The starting design was a 118-residue nanobody (VHH) set against the strands, loops and helices of a HicB-like antitoxin domain-containing protein from Cyanobacteriota.

Target sequence: MNYRYSLLIQWSEEDKLYLVTLPEFAQLAMQPCSYGHSYEEAIANAQEAIAGYLEYCQEEGLTPPSPSSVAA

Starting design: DVQLVESGGGLVQPGGSLRLSCVASGFTFSDYHMGWVRQAPGKGLEWVSEIWEIGITFYADSVKGRFAISRDNAKNTLYLQMNRLKPEDTAVYYCARGEKYNFLMKYAGQGTQVTVSS

Folding the sequences together gives this model.
């Protein structure tokens, strides 16, 4: 699935892993919301989190956040 | 049947401390993210802190450095140590279970009242 939501992936020296933040979803869920031991794993987990948030929105009748636009 | 039972709230003076507990049952506690949210009088829910199944912790800016979240997986218990309490911390505090990659507030307890007043 190709989503258009933003991903922020940051190395945590304290935890020795990559933390995932989904900025558009910060009003719906705590961020960071996921992690990975590599960029690839973090991206895969981010996509699973997005799918979960969208499913929650549908189940609860909530409008999901709009993806952010890149400013010119 | 997921159950979360909060305790440890009370009345405390500014600058004081309280330790909240949340006893969990009905699920494999060690597999889940856990957290605390609070609701001040007349306000919406505010995220306070989260601890992941792998032990990583997060805090809202308003409590960072004053509150410490912890868990004891052997006792199925989540804790929140609250130090240097302020009147702004007055709220009902709810223990919540998160889903992996999902919202924390899917399952929450009955709450415990914390009142910080002179």
């Amino acid at each position: 699935m190709n989503y258009r939501y933003s991903l922020l992936i940051q190395w945590s020296e304290e935890d020795k892993l990559y933390l995932v933040t989904l900025p558009e979803f910060a009003q719906l869920a705590m961020q960071p919301c996921s992690y990975g031991h590599s960029y690839e794993e973090a991206i895969a987990n981010a996509q699973e989190a997005i799918a979960g948030y969208l499913e929650y929105c549908q189940e609860e009748g909530l409008t999901p956040p709009s993806p952010s636009s890149v400013a010119a | 049947d997921v159950q979360l039972v909060e305790s440890g709230g009370g009345l405390v003076q500014p600058g004081g401390s309280l330790r909240l507990s949340c006893v969990a049952s009905g699920f494999t506690f060690s597999d889940y993210h856990m957290g605390w949210v609070r609701q001040a009088p007349g306000k919406g829910l505010e995220w306070v802190s989260e601890i992941w199944e792998i032990g990583i912790t997060f805090y809202a800016d308003s409590v960072k450095g004053r509150f410490a979240i912890s868990r004891d997986n052997a006792k199925n218990t989540l804790y929140l140590q609250m130090n240097r309490l302020k009147p702004e911390d007055t709220a009902v505090y709810y223990c919540a279970r998160g889903e992996k990659y999902n919202f924390l507030m899917k399952y929450a307890g009955q709450g415990t009242q914390v009142t910080v007043s002179s």

Every structure and binding outcome here was computed, and none was measured. Numbering runs sequentially along each chain, not by an antibody scheme.

Binder W52 lay across target L19 and P32 through Y35, with binder E53 and I54 also meeting that tyrosine. Binder W47 and E50 rested on target M30, while binder Y101 and F103 reached the helical surface. This design was the first parent, and each design predicted to bind better became the next.

The first design combined W52Y/F103L, replacing the tryptophan on the target's strands and a phenylalanine against target Y56. The predicted effect on binding was negative. No reliable pose emerged, and the loss could not be assigned to either mutation.

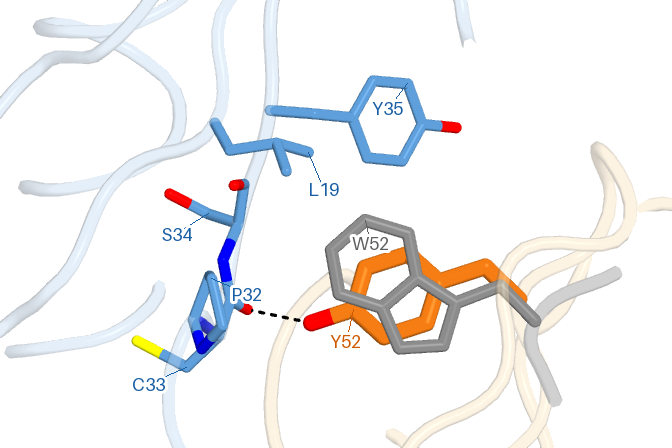
W52Y, with the old side chain gray, the new one orange, and target L19 and P32 through Y35 blue. Here and below, any dashes link polar atoms that lie close in one sampled model; the text counts only contacts that most of the models share.

I56V shortened a side chain touching target D15 and L17. The variant was modelled as a binder equivalent to the parent and was not kept. Valine retained only target D15, while binder F58 gained target M30, so the lost contact seemed dispensable or compensated.

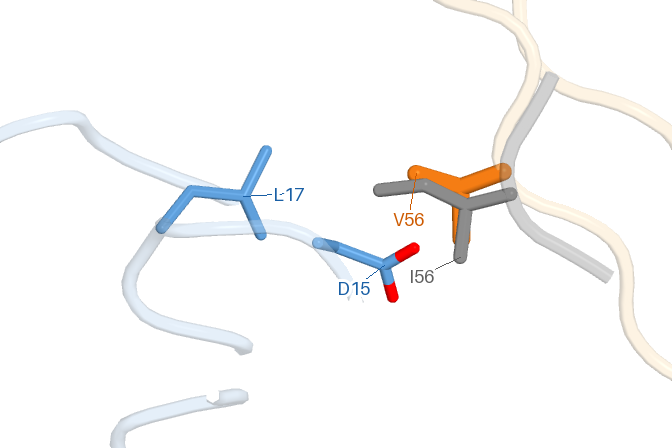
I56V beside target D15 and L17.

W52Y was next made alone, at the ring covering target L19 and P32 through Y35. Were the binder to take it on, the expected result would be a loss of binding. The pose was again uncertain, leaving no contacts to interpret, but this mutation could evidently do harm without F103L.

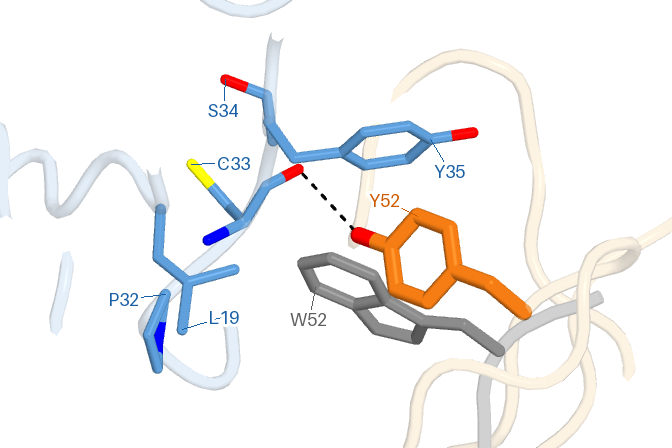
W52Y with target L19 and P32 through Y35.

N102F replaced an asparagine that only grazed target G52 and Y53. Its effect on computed binding was positive, and it was carried forward. The phenylalanine settled against target A49, G52 and Y53. Alanine and glycine leave room on a helix surface, which the flat, nonpolar ring probably filled.

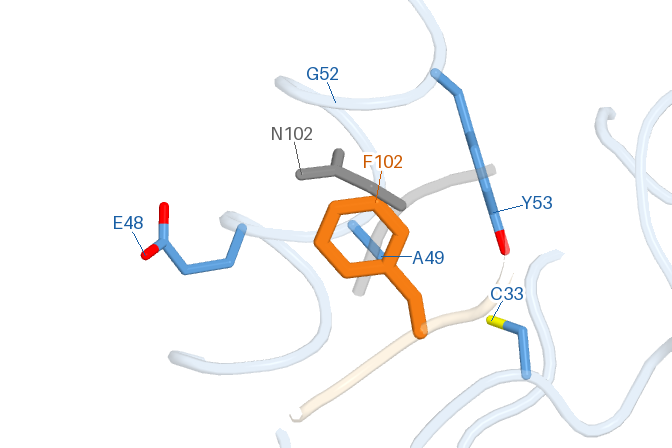
N102F near target A49, G52 and Y53, with the old binder laid onto the new pose.

F102Q/L104I changed that ring, on target A49, G52 and Y53, and a leucine on target Y53 and Y56. The variant behaved in prediction as a compromised binder. Glutamine lost target A49 but hydrogen-bonded to the backbone of target Y53, and isoleucine kept only target Y56. Binder Y101 also gained a hydrogen bond to target N45. The polar gains apparently did not repay the lost packing, though neither mutation was isolated.

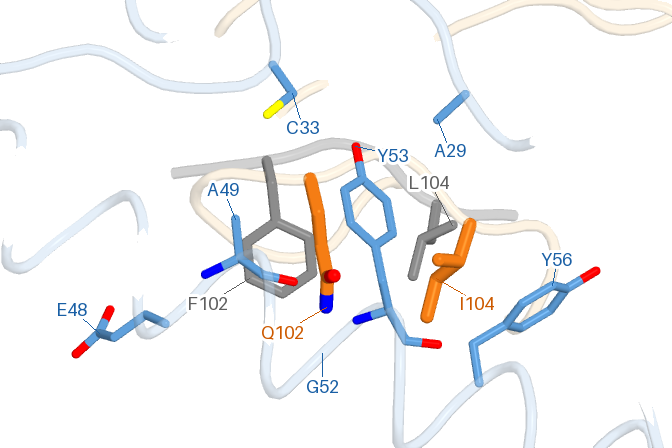
F102Q/L104I among target A49, G52, Y53 and Y56.

I56T put a hydroxyl where isoleucine met target D15 and L17. The predicted result was a loss of binding. Threonine hydrogen-bonded to target D15 and left target L17. Since valine had given up the same contact harmlessly, the likelier cost was partly burying a polar group.

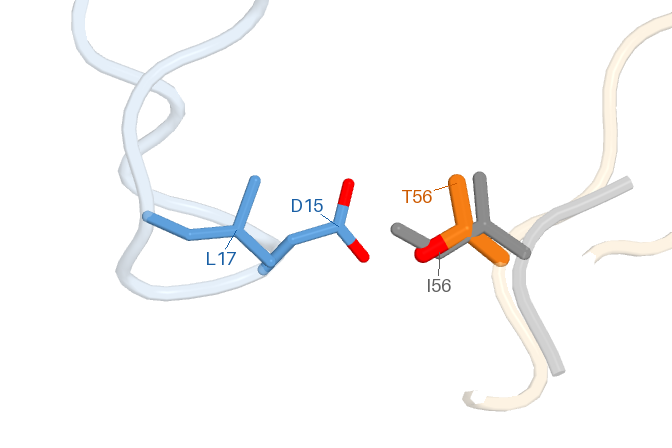
I56T beside target D15 and L17.

I54M/F102I altered the isoleucine on target Y35 and the phenylalanine on target A49, G52 and Y53. The modelled effect on binding was negative. Methionine still met target Y35, the new isoleucine traded target A49 for Y56, and binder F58 gained target L19. Both replacements were hydrophobic, suggesting a poorer shape at one or both sites.

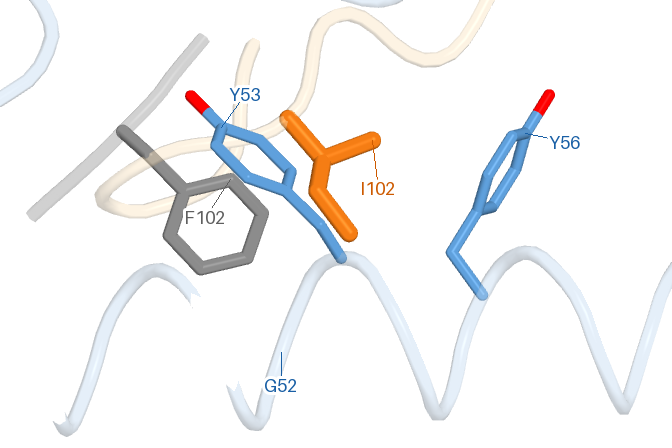
F102I near target G52, Y53 and Y56, with the old binder laid onto the new pose.

W52Y returned on the parent carrying F102, whose tryptophan still spanned target L19 and P32 through Y35. This variant was predicted to be a weaker binder. Tyrosine hydrogen-bonded to the backbone of target P32 but packed only against target Y35. The reduced coverage seemingly outweighed gains elsewhere, including a salt bridge from binder K106 to target E59.

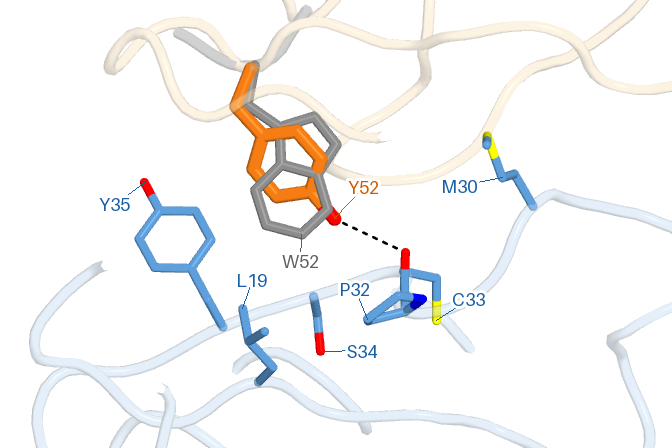
W52Y with target L19, M30 and P32 through Y35.

E53W replaced a glutamate that both hydrogen-bonded to and leaned on target Y35. Adopting it would be expected to bring a large loss of binding. The complex could not be placed with confidence; possibly the bulky indole did not fit where a hydrogen-bond acceptor had served.

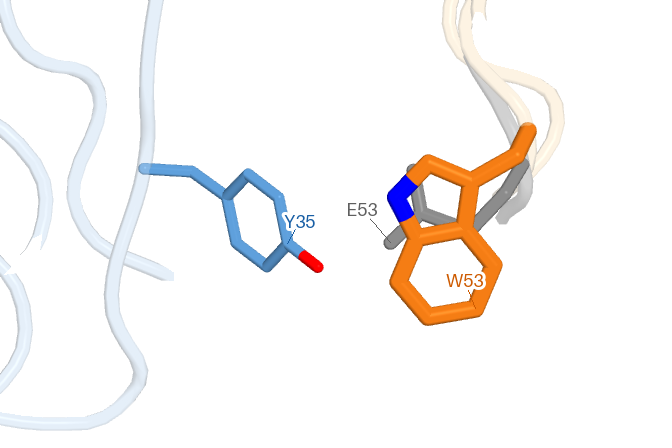
E53W beside target Y35.

L104H exchanged the leucine on target Y53 and Y56 for a more polar ring. The predicted effect on binding was neutral, and the parent stayed. Histidine touched only target Y56, suggesting some tolerance at this position.

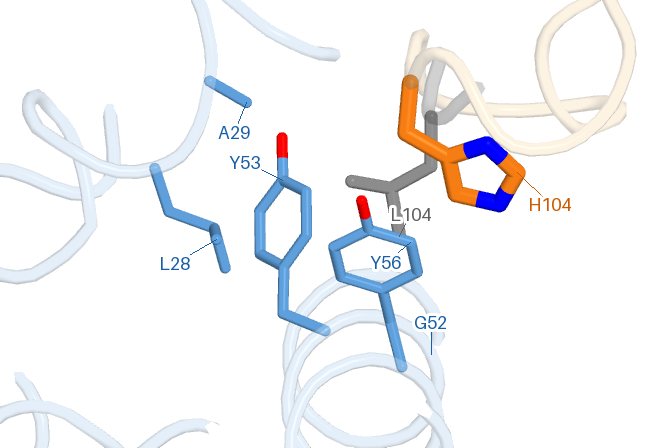
L104H near target L28, A29, Y53 and Y56.

W52F placed a smaller ring at the site covering target L19 and P32 through Y35. The variant was modelled as an improved binder and became the parent. Phenylalanine held target C33, S34 and Y35, while binder F58 picked up target L19 and binder W47 reached target A29. A compact ring may have let its neighbours close in, without the hydroxyl that tyrosine had to accommodate.

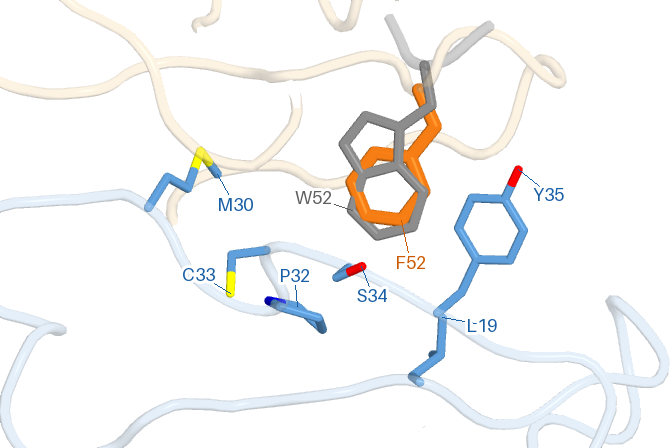
W52F with target L19, M30 and P32 through Y35.

F58L/F102Y changed two phenylalanines, the first on target L19 and P32, the second by then on target G52, Y53 and Y56. The computed result was a loss of binding. Leucine lost target L19, which binder I56 took up, and tyrosine lost target Y56. Thinner packing at either site could have been responsible.

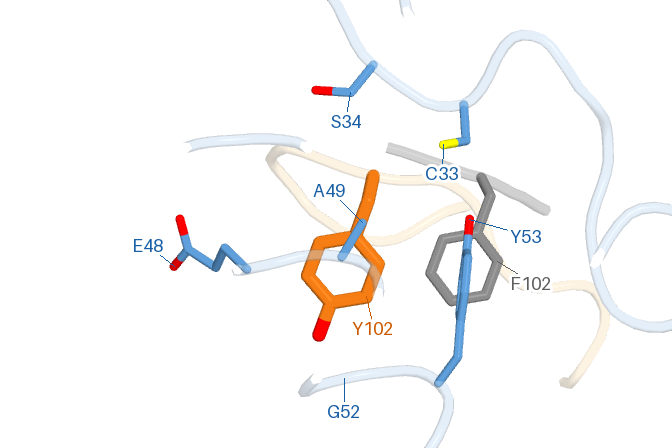
F102Y near target A49, G52 and Y53, with the old binder laid onto the new pose.

I54S swapped the isoleucine against target Y35 for a small polar residue. The effect on predicted binding was strongly negative. Serine scarcely reached the tyrosine, and the missing nonpolar cover probably mattered more than new polar links from binder Y101 to target N45 and binder K106 to target E60.

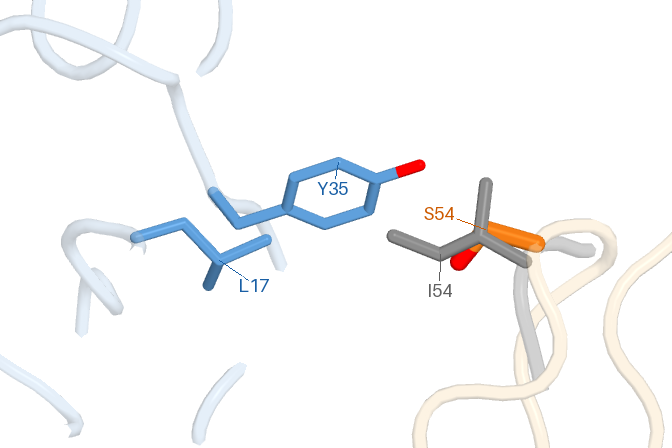
I54S beside target L17 and Y35.

I54L replaced the same isoleucine on target Y35 with its isomer. The variant behaved in the model as a severely compromised binder. Leucine still lay against the tyrosine, so the contacts did not explain the drop; isoleucine's branching near the backbone may have mattered.

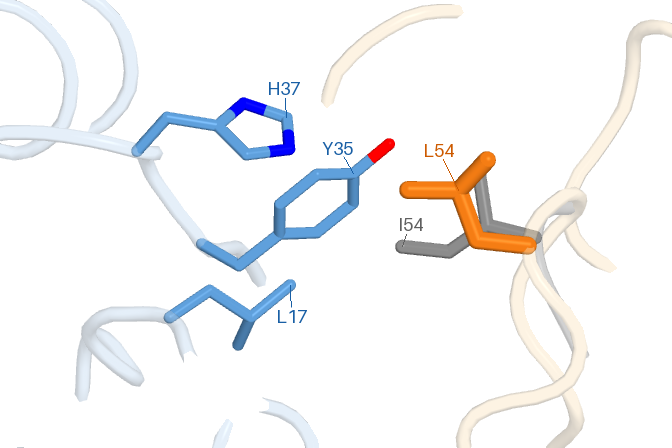
I54L with target L17, Y35 and H37.

E53D/L104F shortened the acid bonded to target Y35 and enlarged a leucine that by then touched only target Y56. The predicted result was an improvement in binding, and both mutations were kept. Aspartate preserved the hydrogen bond, and phenylalanine spanned target Y53 and Y56. Binder H33, W47 and F52 gained target Y35, L28 and P32 respectively, although binder F102 left target G52. The interface appeared to seat more closely, but neither mutation could be credited alone.

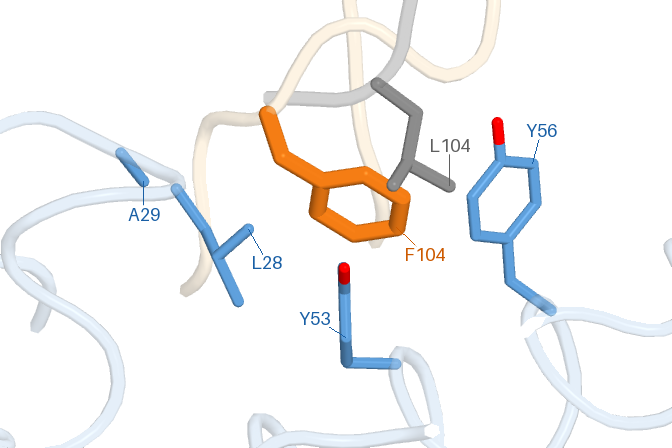
L104F near target L28, A29, Y53 and Y56, with the old binder laid onto the new pose.

Y101R introduced a positive charge where tyrosine lay on target Y35, N45 and E48. Its computed effect on binding was neutral, and it was not retained. Arginine kept target N45 and hydrogen-bonded to target Y35, with no salt bridge to target E48, in what looked like an even trade.

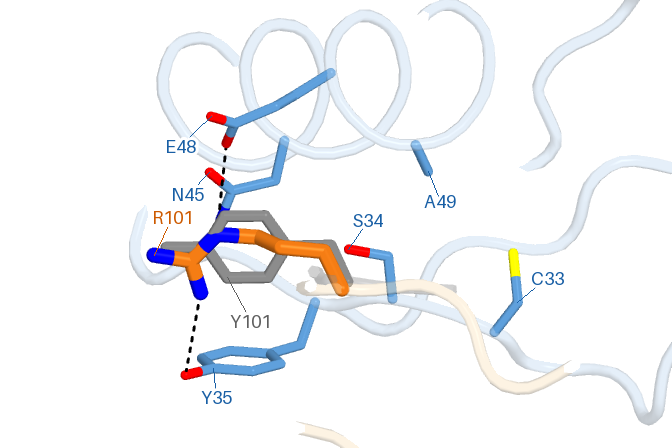
Y101R among target Y35, N45, E48 and A49.

F52V removed the ring lying along target P32 through Y35. The variant was predicted to be a much poorer binder. Valine reached only target Y35, binder H33 lost that tyrosine and its hydrogen bond to the backbone of target C33, and binder W47 lost target L28. The ring had probably supported the surrounding interface too.

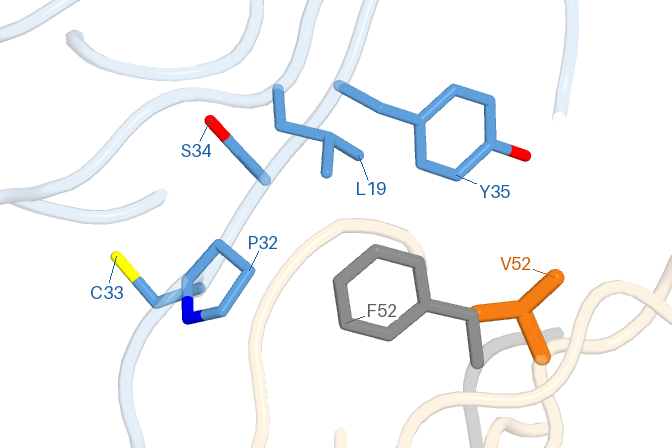
F52V with target L19 and P32 through Y35.

I54F put an aromatic ring in place of the isoleucine on target Y35. Were the binder to carry it, a large loss of binding would be expected. Phenylalanine touched target L17 as well as Y35, and binder F102 gained target L22. These contacts did not account for the loss, which again suggested a need for isoleucine's particular shape.

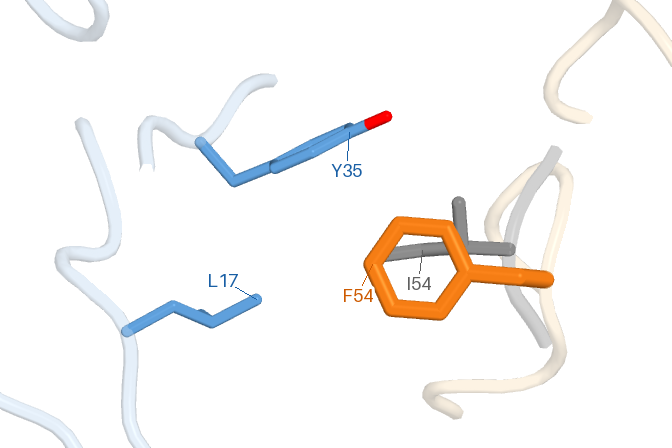
I54F beside target L17 and Y35.

The best design overall carried W52F/E53D/N102F/L104F. It was predicted to bind far better than the starting design, with a confidently modelled interface.

Final design: DVQLVESGGGLVQPGGSLRLSCVASGFTFSDYHMGWVRQAPGKGLEWVSEIFDIGITFYADSVKGRFAISRDNAKNTLYLQMNRLKPEDTAVYYCARGEKYFFFMKYAGQGTQVTVSS

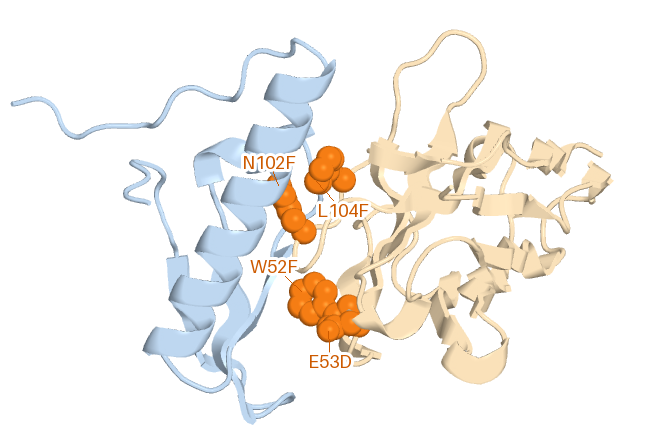
The final complex, with the target pale blue, the binder pale orange and the side chains that differ from the start as orange spheres.

The predictions favored a binder that closely surrounded target Y35 and its strand. That meant phenylalanine at binder position 52, an acid at 53 to hydrogen-bond to the tyrosine, and isoleucine at 54, with binder H33 bonding to the backbone of target C33. Alongside, binder W47 covered target L28 through M30, binder F58 covered target L19 and P32, and either isoleucine or valine suited binder position 56.

On the helical side, they favored nonpolar rings. Binder F102 ended among target F25, A29, C33, A49 and Y53. Binder F104 lay on target Y53 and Y56, though its benefit was seen only together with E53D. Binder K106 formed a salt bridge with target E59, and binder position 101 accepted tyrosine or arginine.

The binder changes they disfavored were tyrosine or valine at 52, tryptophan at 53, serine, leucine or phenylalanine at 54, and threonine at 56. Replacing binder F58 or F102 also lowered predicted binding, though only paired mutations tested this. An added hydrogen bond or salt bridge was no assurance of a predicted gain, particularly when well-fitted nonpolar packing was lost with it.